Reading mutations in a nanobody against a maturation protease

The target is the nickel-type superoxide dismutase maturation protease from Actinomycetes.

Target sequence: MGASRQRGWRLARVRGRSMLPTLREGDLLLVHLVHQGRSPGPGQVVVALLPGGRGLGVKRVRRIEAQGYWLEGDNPHEGTDSRVFGPVPAQHIRARVVARVWPRPAPLGQGHSSAGTARYR

Starting nanobody, numbered sequentially along the chain: EVQLVESGGGLVQPGRSLTLSCAASGFTVSDYLMGWYRQAPGKQRELVAAILTDTLAYADSVKGRFTISRDNAKNSIYLQMNSLRPEDTALYYCARVSGDPSKSWLFVWGQGTQVTVSS

The predicted pose of the binder on its target:
Amino acid sequence: MGASRQRGWRLARVRGRSMLPTLREGDLLLVHLVHQGRSPGPGQVVVALLPGGRGLGVKRVRRIEAQGYWLEGDNPHEGTDSRVFGPVPAQHIRARVVARVWPRPAPLGQGHSSAGTARYR
Amino acid sequence: EVQLVESGGGLVQPGRSLTLSCAASGFTVSDYLMGWYRQAPGKQRELVAAILTDTLAYADSVKGRFTISRDNAKNSIYLQMNSLRPEDTALYYCARVSGDPSKSWLFVWGQGTQVTVSS
Repeated sequence: MGASRQRGWRLARVRGRSMLPTLREGDLLLVHLVHQGRSPGPGQVVVALLPGGRGLGVKRVRRIEAQGYWLEGDNPHEGTDSRVFGPVPAQHIRARVVARVWPRPAPLGQGHSSAGTARYR
Repeated sequence: EVQLVESGGGLVQPGRSLTLSCAASGFTVSDYLMGWYRQAPGKQRELVAAILTDTLAYADSVKGRFTISRDNAKNSIYLQMNSLRPEDTALYYCARVSGDPSKSWLFVWGQGTQVTVSS
């Protein structure tokens, strides 16, 4: 068994609209747990435990600050992110999103915007 | 050398069944997310079913009719397709999703096997 290849891989389903147009409600994602792999960098999409009892959410890393990760949703019109609750501590960054696997395959793990999207501010 | 070889496609009547097989070489299927995708003419390739360790996922249009499975001894995955409909007509691809985002190939595809459902 290739233990390093299977360790830390999970499937996650997108809830909410905060990552539109990049990810839609119901999209199925392949994710890799951070404690078993690389820490995420700017531009990458992550699963994080969000403050204020919000639970797990999918957001993009905009930057990394001394106090933690500044996370934003790709949808400027919906969802709550670091613009409201500030940086998220590194221990609350649970996984890197590597790819959408349903409905259609798309790699997401390197912060690519080569699909012609305006993901920058 | 990583390869995926699909088989089992064919022409069948509506309501009948087919089993697709995907034999993998150059890697161990249980180490990866494996899936079946399909592409009908003029449409984008879409997920049919996926398997990762103890998790299964299906497209809504095939739930209850299609079953993905894995046989680690044969290093293969399968798609059992029951109650086939004309809208299931497509080229069916086996896929491996790489677990390492640093690699240049995130998805590895087979050549596909054609399924045609028509009276």

The structures here are computed, not measured, so read every effect on binding as a prediction.

1. What does p.Gly99Glu in CDR3 do to the starting nanobody, our first reference? It is predicted to be neutral, and the reference stays. Gly99 only grazes target Trp9. The mutant cannot be placed reliably on the target, so what the glutamate touches is uncertain.

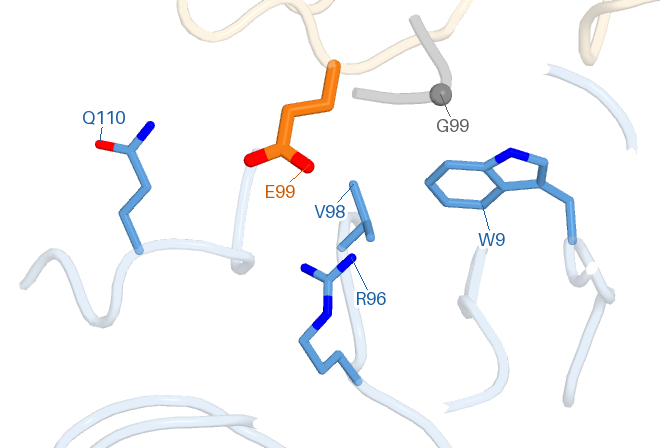
The p.Gly99Glu variant laid onto the reference pose, with the old residue gray, the new one orange and target Trp9, Arg96, Val98 and Gln110 blue. Dashes in these pictures mark polar contacts in a single prediction; the discussion ignores those that don't recur across predictions.

2. What happens when p.Trp105Gly strips a large side chain from CDR3? Predicted binding is stronger, and this design becomes the reference. Neither residue keeps a lasting contact with the target, but the nanobody shifts, and its Thr53 replaces its Tyr32 against target Arg5. The benefit may be indirect, coming from a less bulky, more flexible loop.

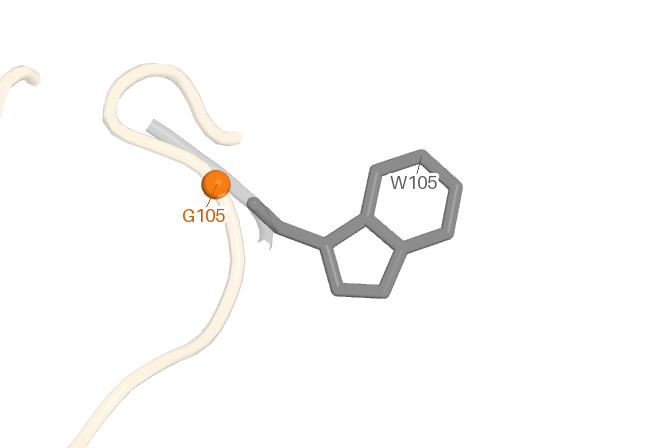
The site of p.Trp105Gly, with no target residue near enough to draw.

3. How does p.Leu52Pro in CDR2 fare? It brings a large predicted loss and is dropped. Leu52 rests against Arg10 and Leu11 on a target strand, whereas the mutant finds no dependable pose. Proline has less reach and constrains the backbone, either of which could spoil this fit.

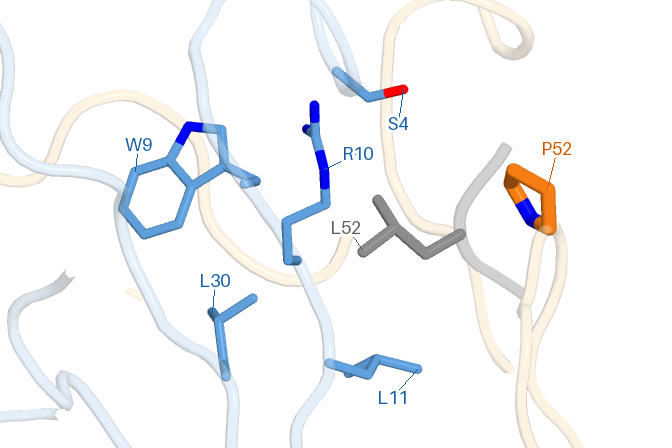
The p.Leu52Pro mutation beside target Trp9, Arg10, Leu11 and Leu30.

4. Does exchanging charge for an aromatic ring with p.Asp31Trp in CDR1 matter? The mutation is predicted to be harmless, though it is not adopted. Asp31 makes a salt bridge with target Arg7 and a backbone hydrogen bond to target Ser4. Tryptophan gives up both and lies against Arg7, apparently an even trade.

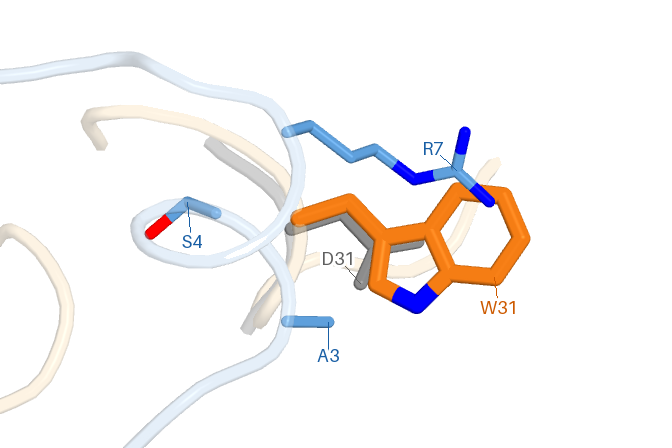
The p.Asp31Trp mutation with target Ala3, Ser4 and Arg7.

5. What follows from p.Lys103Gly in CDR3? This design is expected to be a stronger binder and becomes the reference, keeping Gly105 as well. Lys103 has no stable partner on the target, and after a shift in pose the glycine merely brushes target Ser113. That contact explains little, but added flexibility or the removal of a positive charge near an arginine-rich target may help.

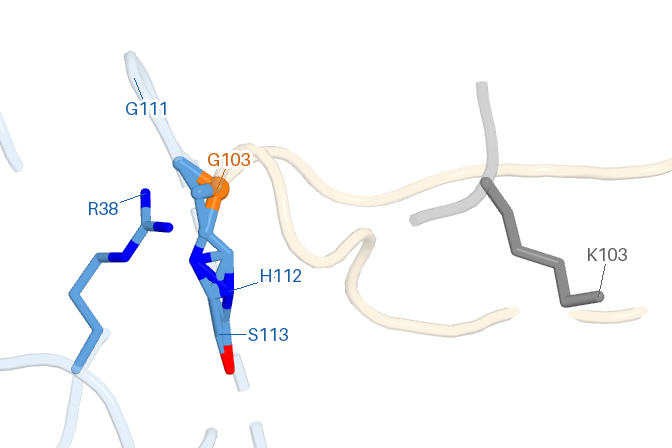
The p.Lys103Gly site, with the old binder laid onto the new pose, near target Arg38, Gly111, His112 and Ser113.

6. What is the effect of a longer, more hydrophobic CDR3 side chain, as in p.Ser98Met? It is predicted to be deleterious, so serine stays. A glancing contact with target Leu30 gives way to an equally faint one with target Val98. Methionine seems to find no pocket to fill, although these contacts do not clearly account for the loss.

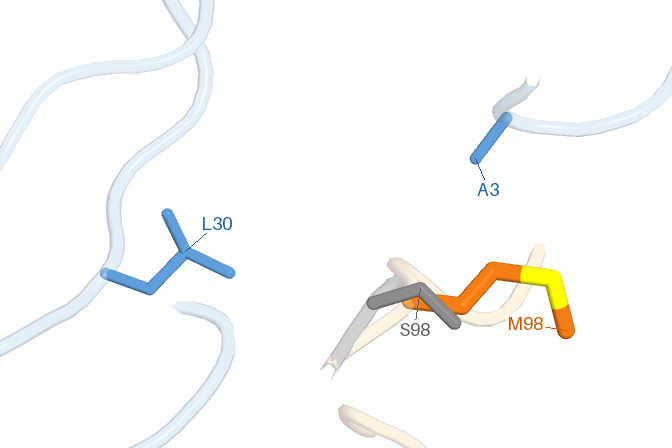
The p.Ser98Met mutation with target Ala3 and Leu30.

7. How does CDR2 respond to p.Leu52Tyr? Predicted binding is far weaker, and the reference is unchanged. Leu52 now sits against target Trp9, Arg10 and Leu11, while the tyrosine design has no trustworthy placement. Taken with the proline result, this suggests a site that suits the particular size and shape of leucine.

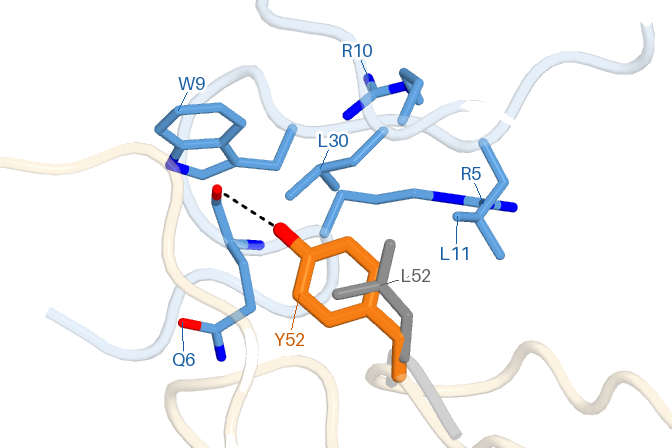
The p.Leu52Tyr mutation among target Trp9, Arg10, Leu11 and Leu30.

8. What if p.Asp100Leu removes a negative charge from CDR3? The result is a predicted loss, and aspartate is kept. Neither residue engages the target consistently, yet binder Leu33 loses its contact with target Val101. A change in loop shape or overall charge might be responsible, since nothing at the mutated position explains it directly.

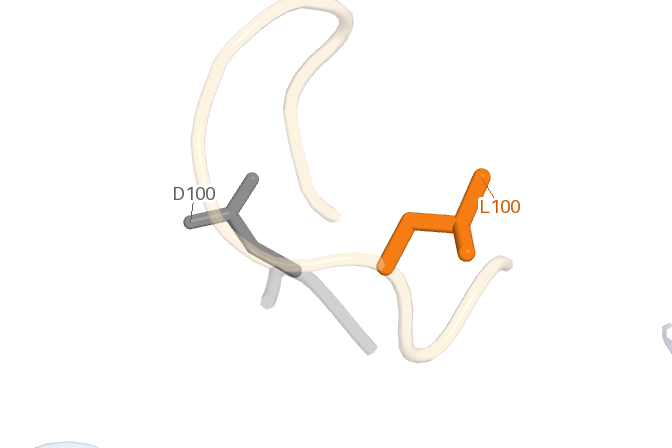
The site of p.Asp100Leu, with no target residue within drawing distance.

9. What comes of p.Phe107Leu near the end of CDR3? It is predicted to be very harmful and is set aside. The Phe107 ring lies against target Ala99 and Pro105, spanning a strand and the loop after it, and with leucine the pose becomes uncertain. Hydrophobicity alone is probably not enough here.

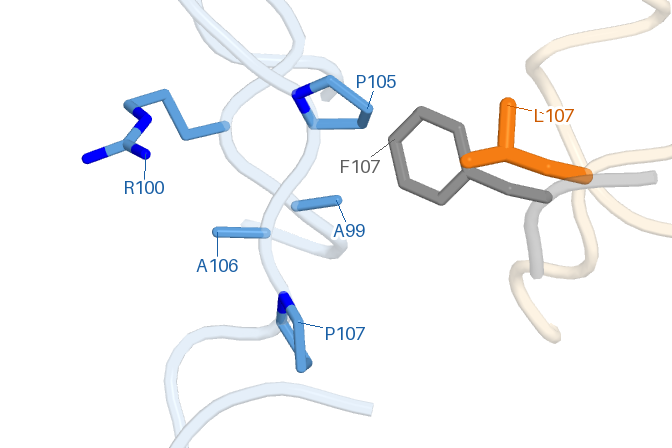
The p.Phe107Leu mutation facing target Ala99, Arg100, Pro105, Ala106 and Pro107.

10. And p.Phe107Tyr, which adds a hydroxyl to the ring? This design is expected to be a much weaker binder, so phenylalanine remains. No reliable pose emerges to show whether the contacts with target Ala99 and Pro105 survive. The hydroxyl may crowd the site or be costly to bury against a nonpolar surface.

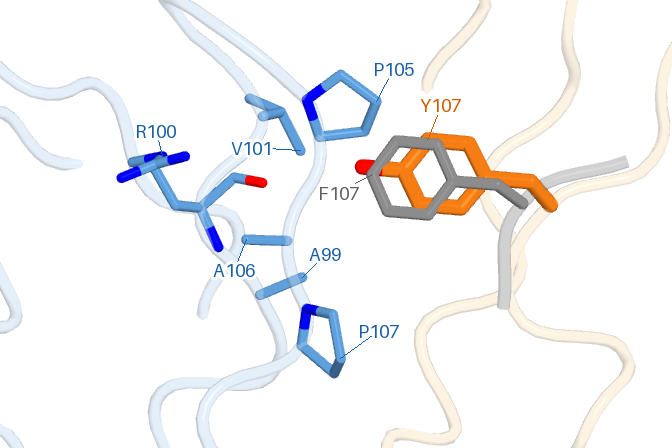
The p.Phe107Tyr mutation with target Ala99, Val101, Pro105 and Pro107.

11. How does a flexible side chain compare at the same position, in p.Phe107Met? It is predicted to be strongly deleterious, and the reference stands. Again the mutant cannot be positioned with confidence. All three replacements suggest that the surface at target Ala99 and Pro105 prefers a flat, wholly nonpolar ring.

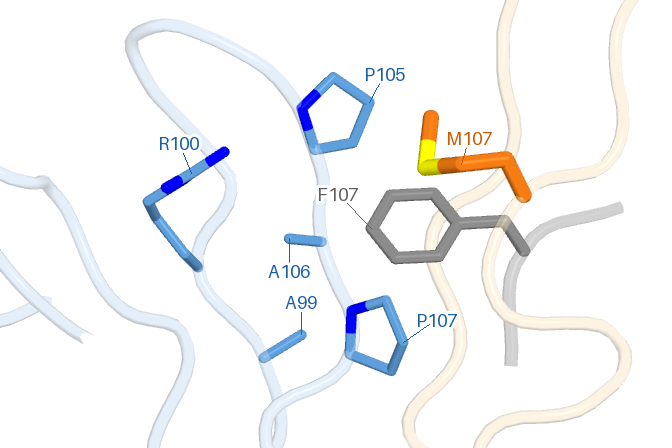
The p.Phe107Met mutation with target Ala99, Arg100, Pro105, Ala106 and Pro107.

12. What does p.Ser102Lys do by adding a positive charge to CDR3? Predicted binding is weaker, and the mutation is not kept. Ser102 lightly touches target Arg38, whereas lysine finds no regular partner. The pose moves, bringing binder Leu106 onto target Ala99 and parting binder Leu33 from target Val101. Repulsion from Arg38 is a plausible cause.

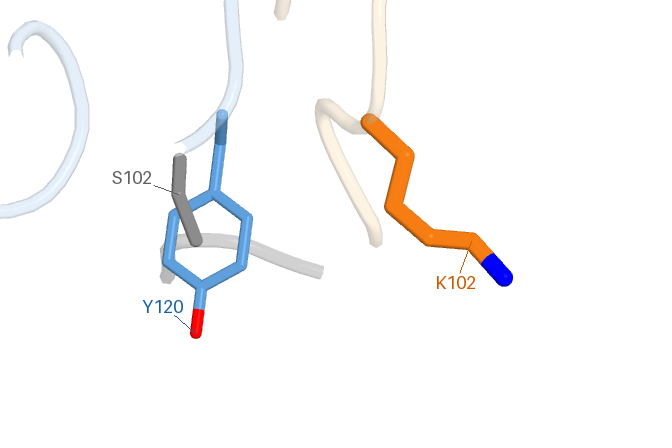
The p.Ser102Lys site, with the old binder laid onto the new pose, and target Tyr120.

13. How does p.Gly99Glu behave in the present reference? It gives a large predicted gain, and this design becomes the reference. Where glycine only skims target Trp9, glutamate presses against target Trp9 and Val98 and forms salt bridges with target Arg38 and Arg96. The same mutation is predicted to be neutral in design 1, whose background differs only by lacking p.Lys103Gly + p.Trp105Gly. One or both glycines probably let CDR3 bring the carboxylate to the arginines.

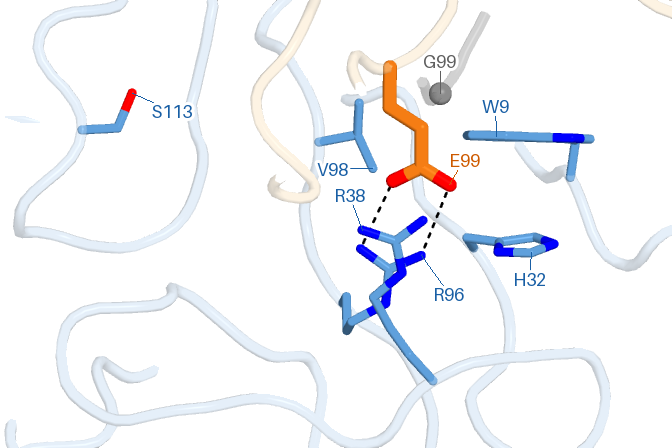
The p.Gly99Glu mutation among target Trp9, His32, Arg38, Arg96 and Val98.

14. What changes with p.Thr55Asn in CDR2? Predicted binding is about the same, and threonine is retained. Thr55 leans on target Leu11, which the more polar asparagine scarcely reaches. This contact appears to contribute little, perhaps because binder Leu33 and Leu52 also cover Leu11.

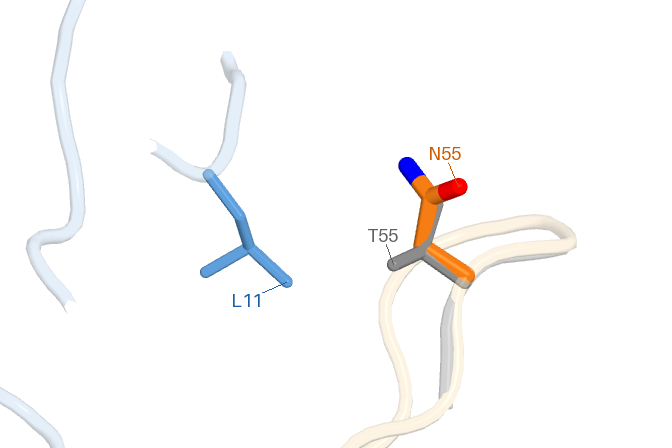
The p.Thr55Asn mutation next to target Leu11.

15. With Glu99 in place, what does p.Phe107Leu do? It is again predicted to be very harmful and is discarded. Phe107 now covers target Ala99, Pro105, Ala106 and Pro107, while leucine reaches only Pro105. The smaller side chain seems unable to span the patch, even with salt bridges holding the loop elsewhere.

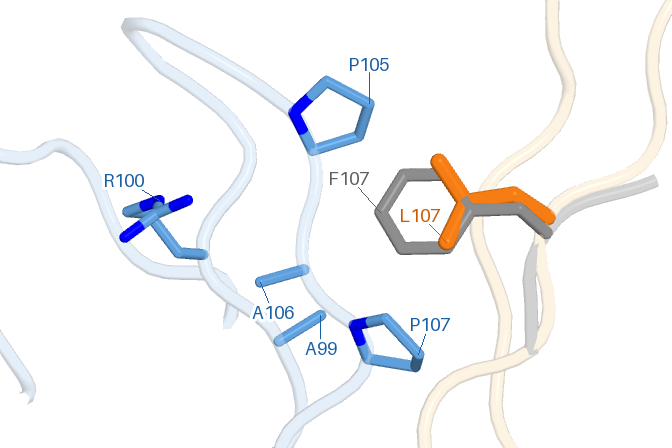
The p.Phe107Leu mutation beside target Ala99, Pro105, Ala106 and Pro107.

16. What about p.Leu33Ile, which moves a side-chain branch in CDR1? It is predicted to be deleterious, so leucine stays. Both isomers meet target Leu11 and Leu30, but isoleucine misses target Val101, and binder Phe107 also loses touch with target Pro107. Branching closer to the backbone probably fills this hydrophobic site less well.

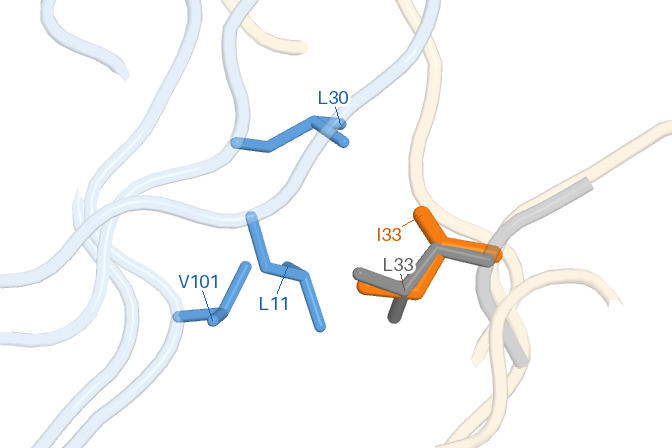
The p.Leu33Ile mutation with target Leu11, Leu30 and Val101.

The best design overall is design 13, carrying p.Gly99Glu + p.Lys103Gly + p.Trp105Gly. It is expected to be a far stronger binder than the starting nanobody, and its interface is modelled with confidence.

Final sequence: EVQLVESGGGLVQPGRSLTLSCAASGFTVSDYLMGWYRQAPGKQRELVAAILTDTLAYADSVKGRFTISRDNAKNSIYLQMNSLRPEDTALYYCARVSEDPSGSGLFVWGQGTQVTVSS

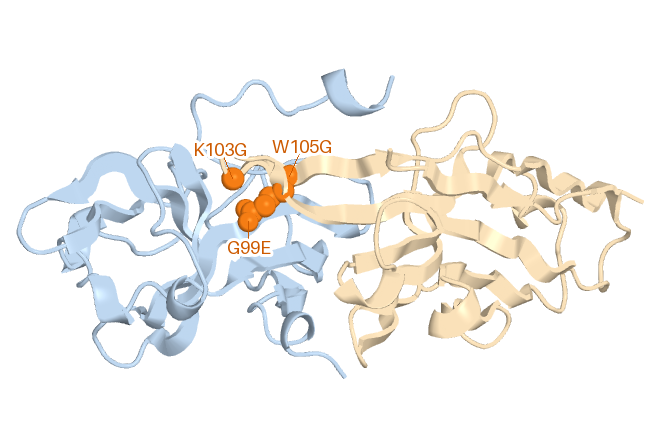
The whole final complex, with the target pale blue, the binder pale orange and the side chains that differ from the start as orange spheres.

For this target, the predictions favor closely fitted nonpolar side chains at three binder positions. Leu33 meets target Leu11, Leu30 and Val101, Leu52 lies along target Trp9 to Leu11, and Phe107 covers target Ala99 and the loop from Pro105 to Pro107. The nanobody framework also takes part, although no mutation tests it. Its Tyr37 and Trp109 touch target Pro105, while its Tyr37, Gln44 and Leu47 form hydrogen bonds with target Val101, Arg104 and Pro103, respectively.

The predictions also favor glutamate at binder position 99, paired with target Arg38 and Arg96, in a CDR3 with glycines at 103 and 105. In that arrangement, binder Gly105 makes a backbone hydrogen bond with target Val98. Binder positions 31 and 55 appear more forgiving. The changes to avoid are lysine at binder position 102, the hydrophobic replacements tried at 98 and 100, and reshaping of Leu33, Leu52 or Phe107, where even a similar side chain can weaken predicted binding.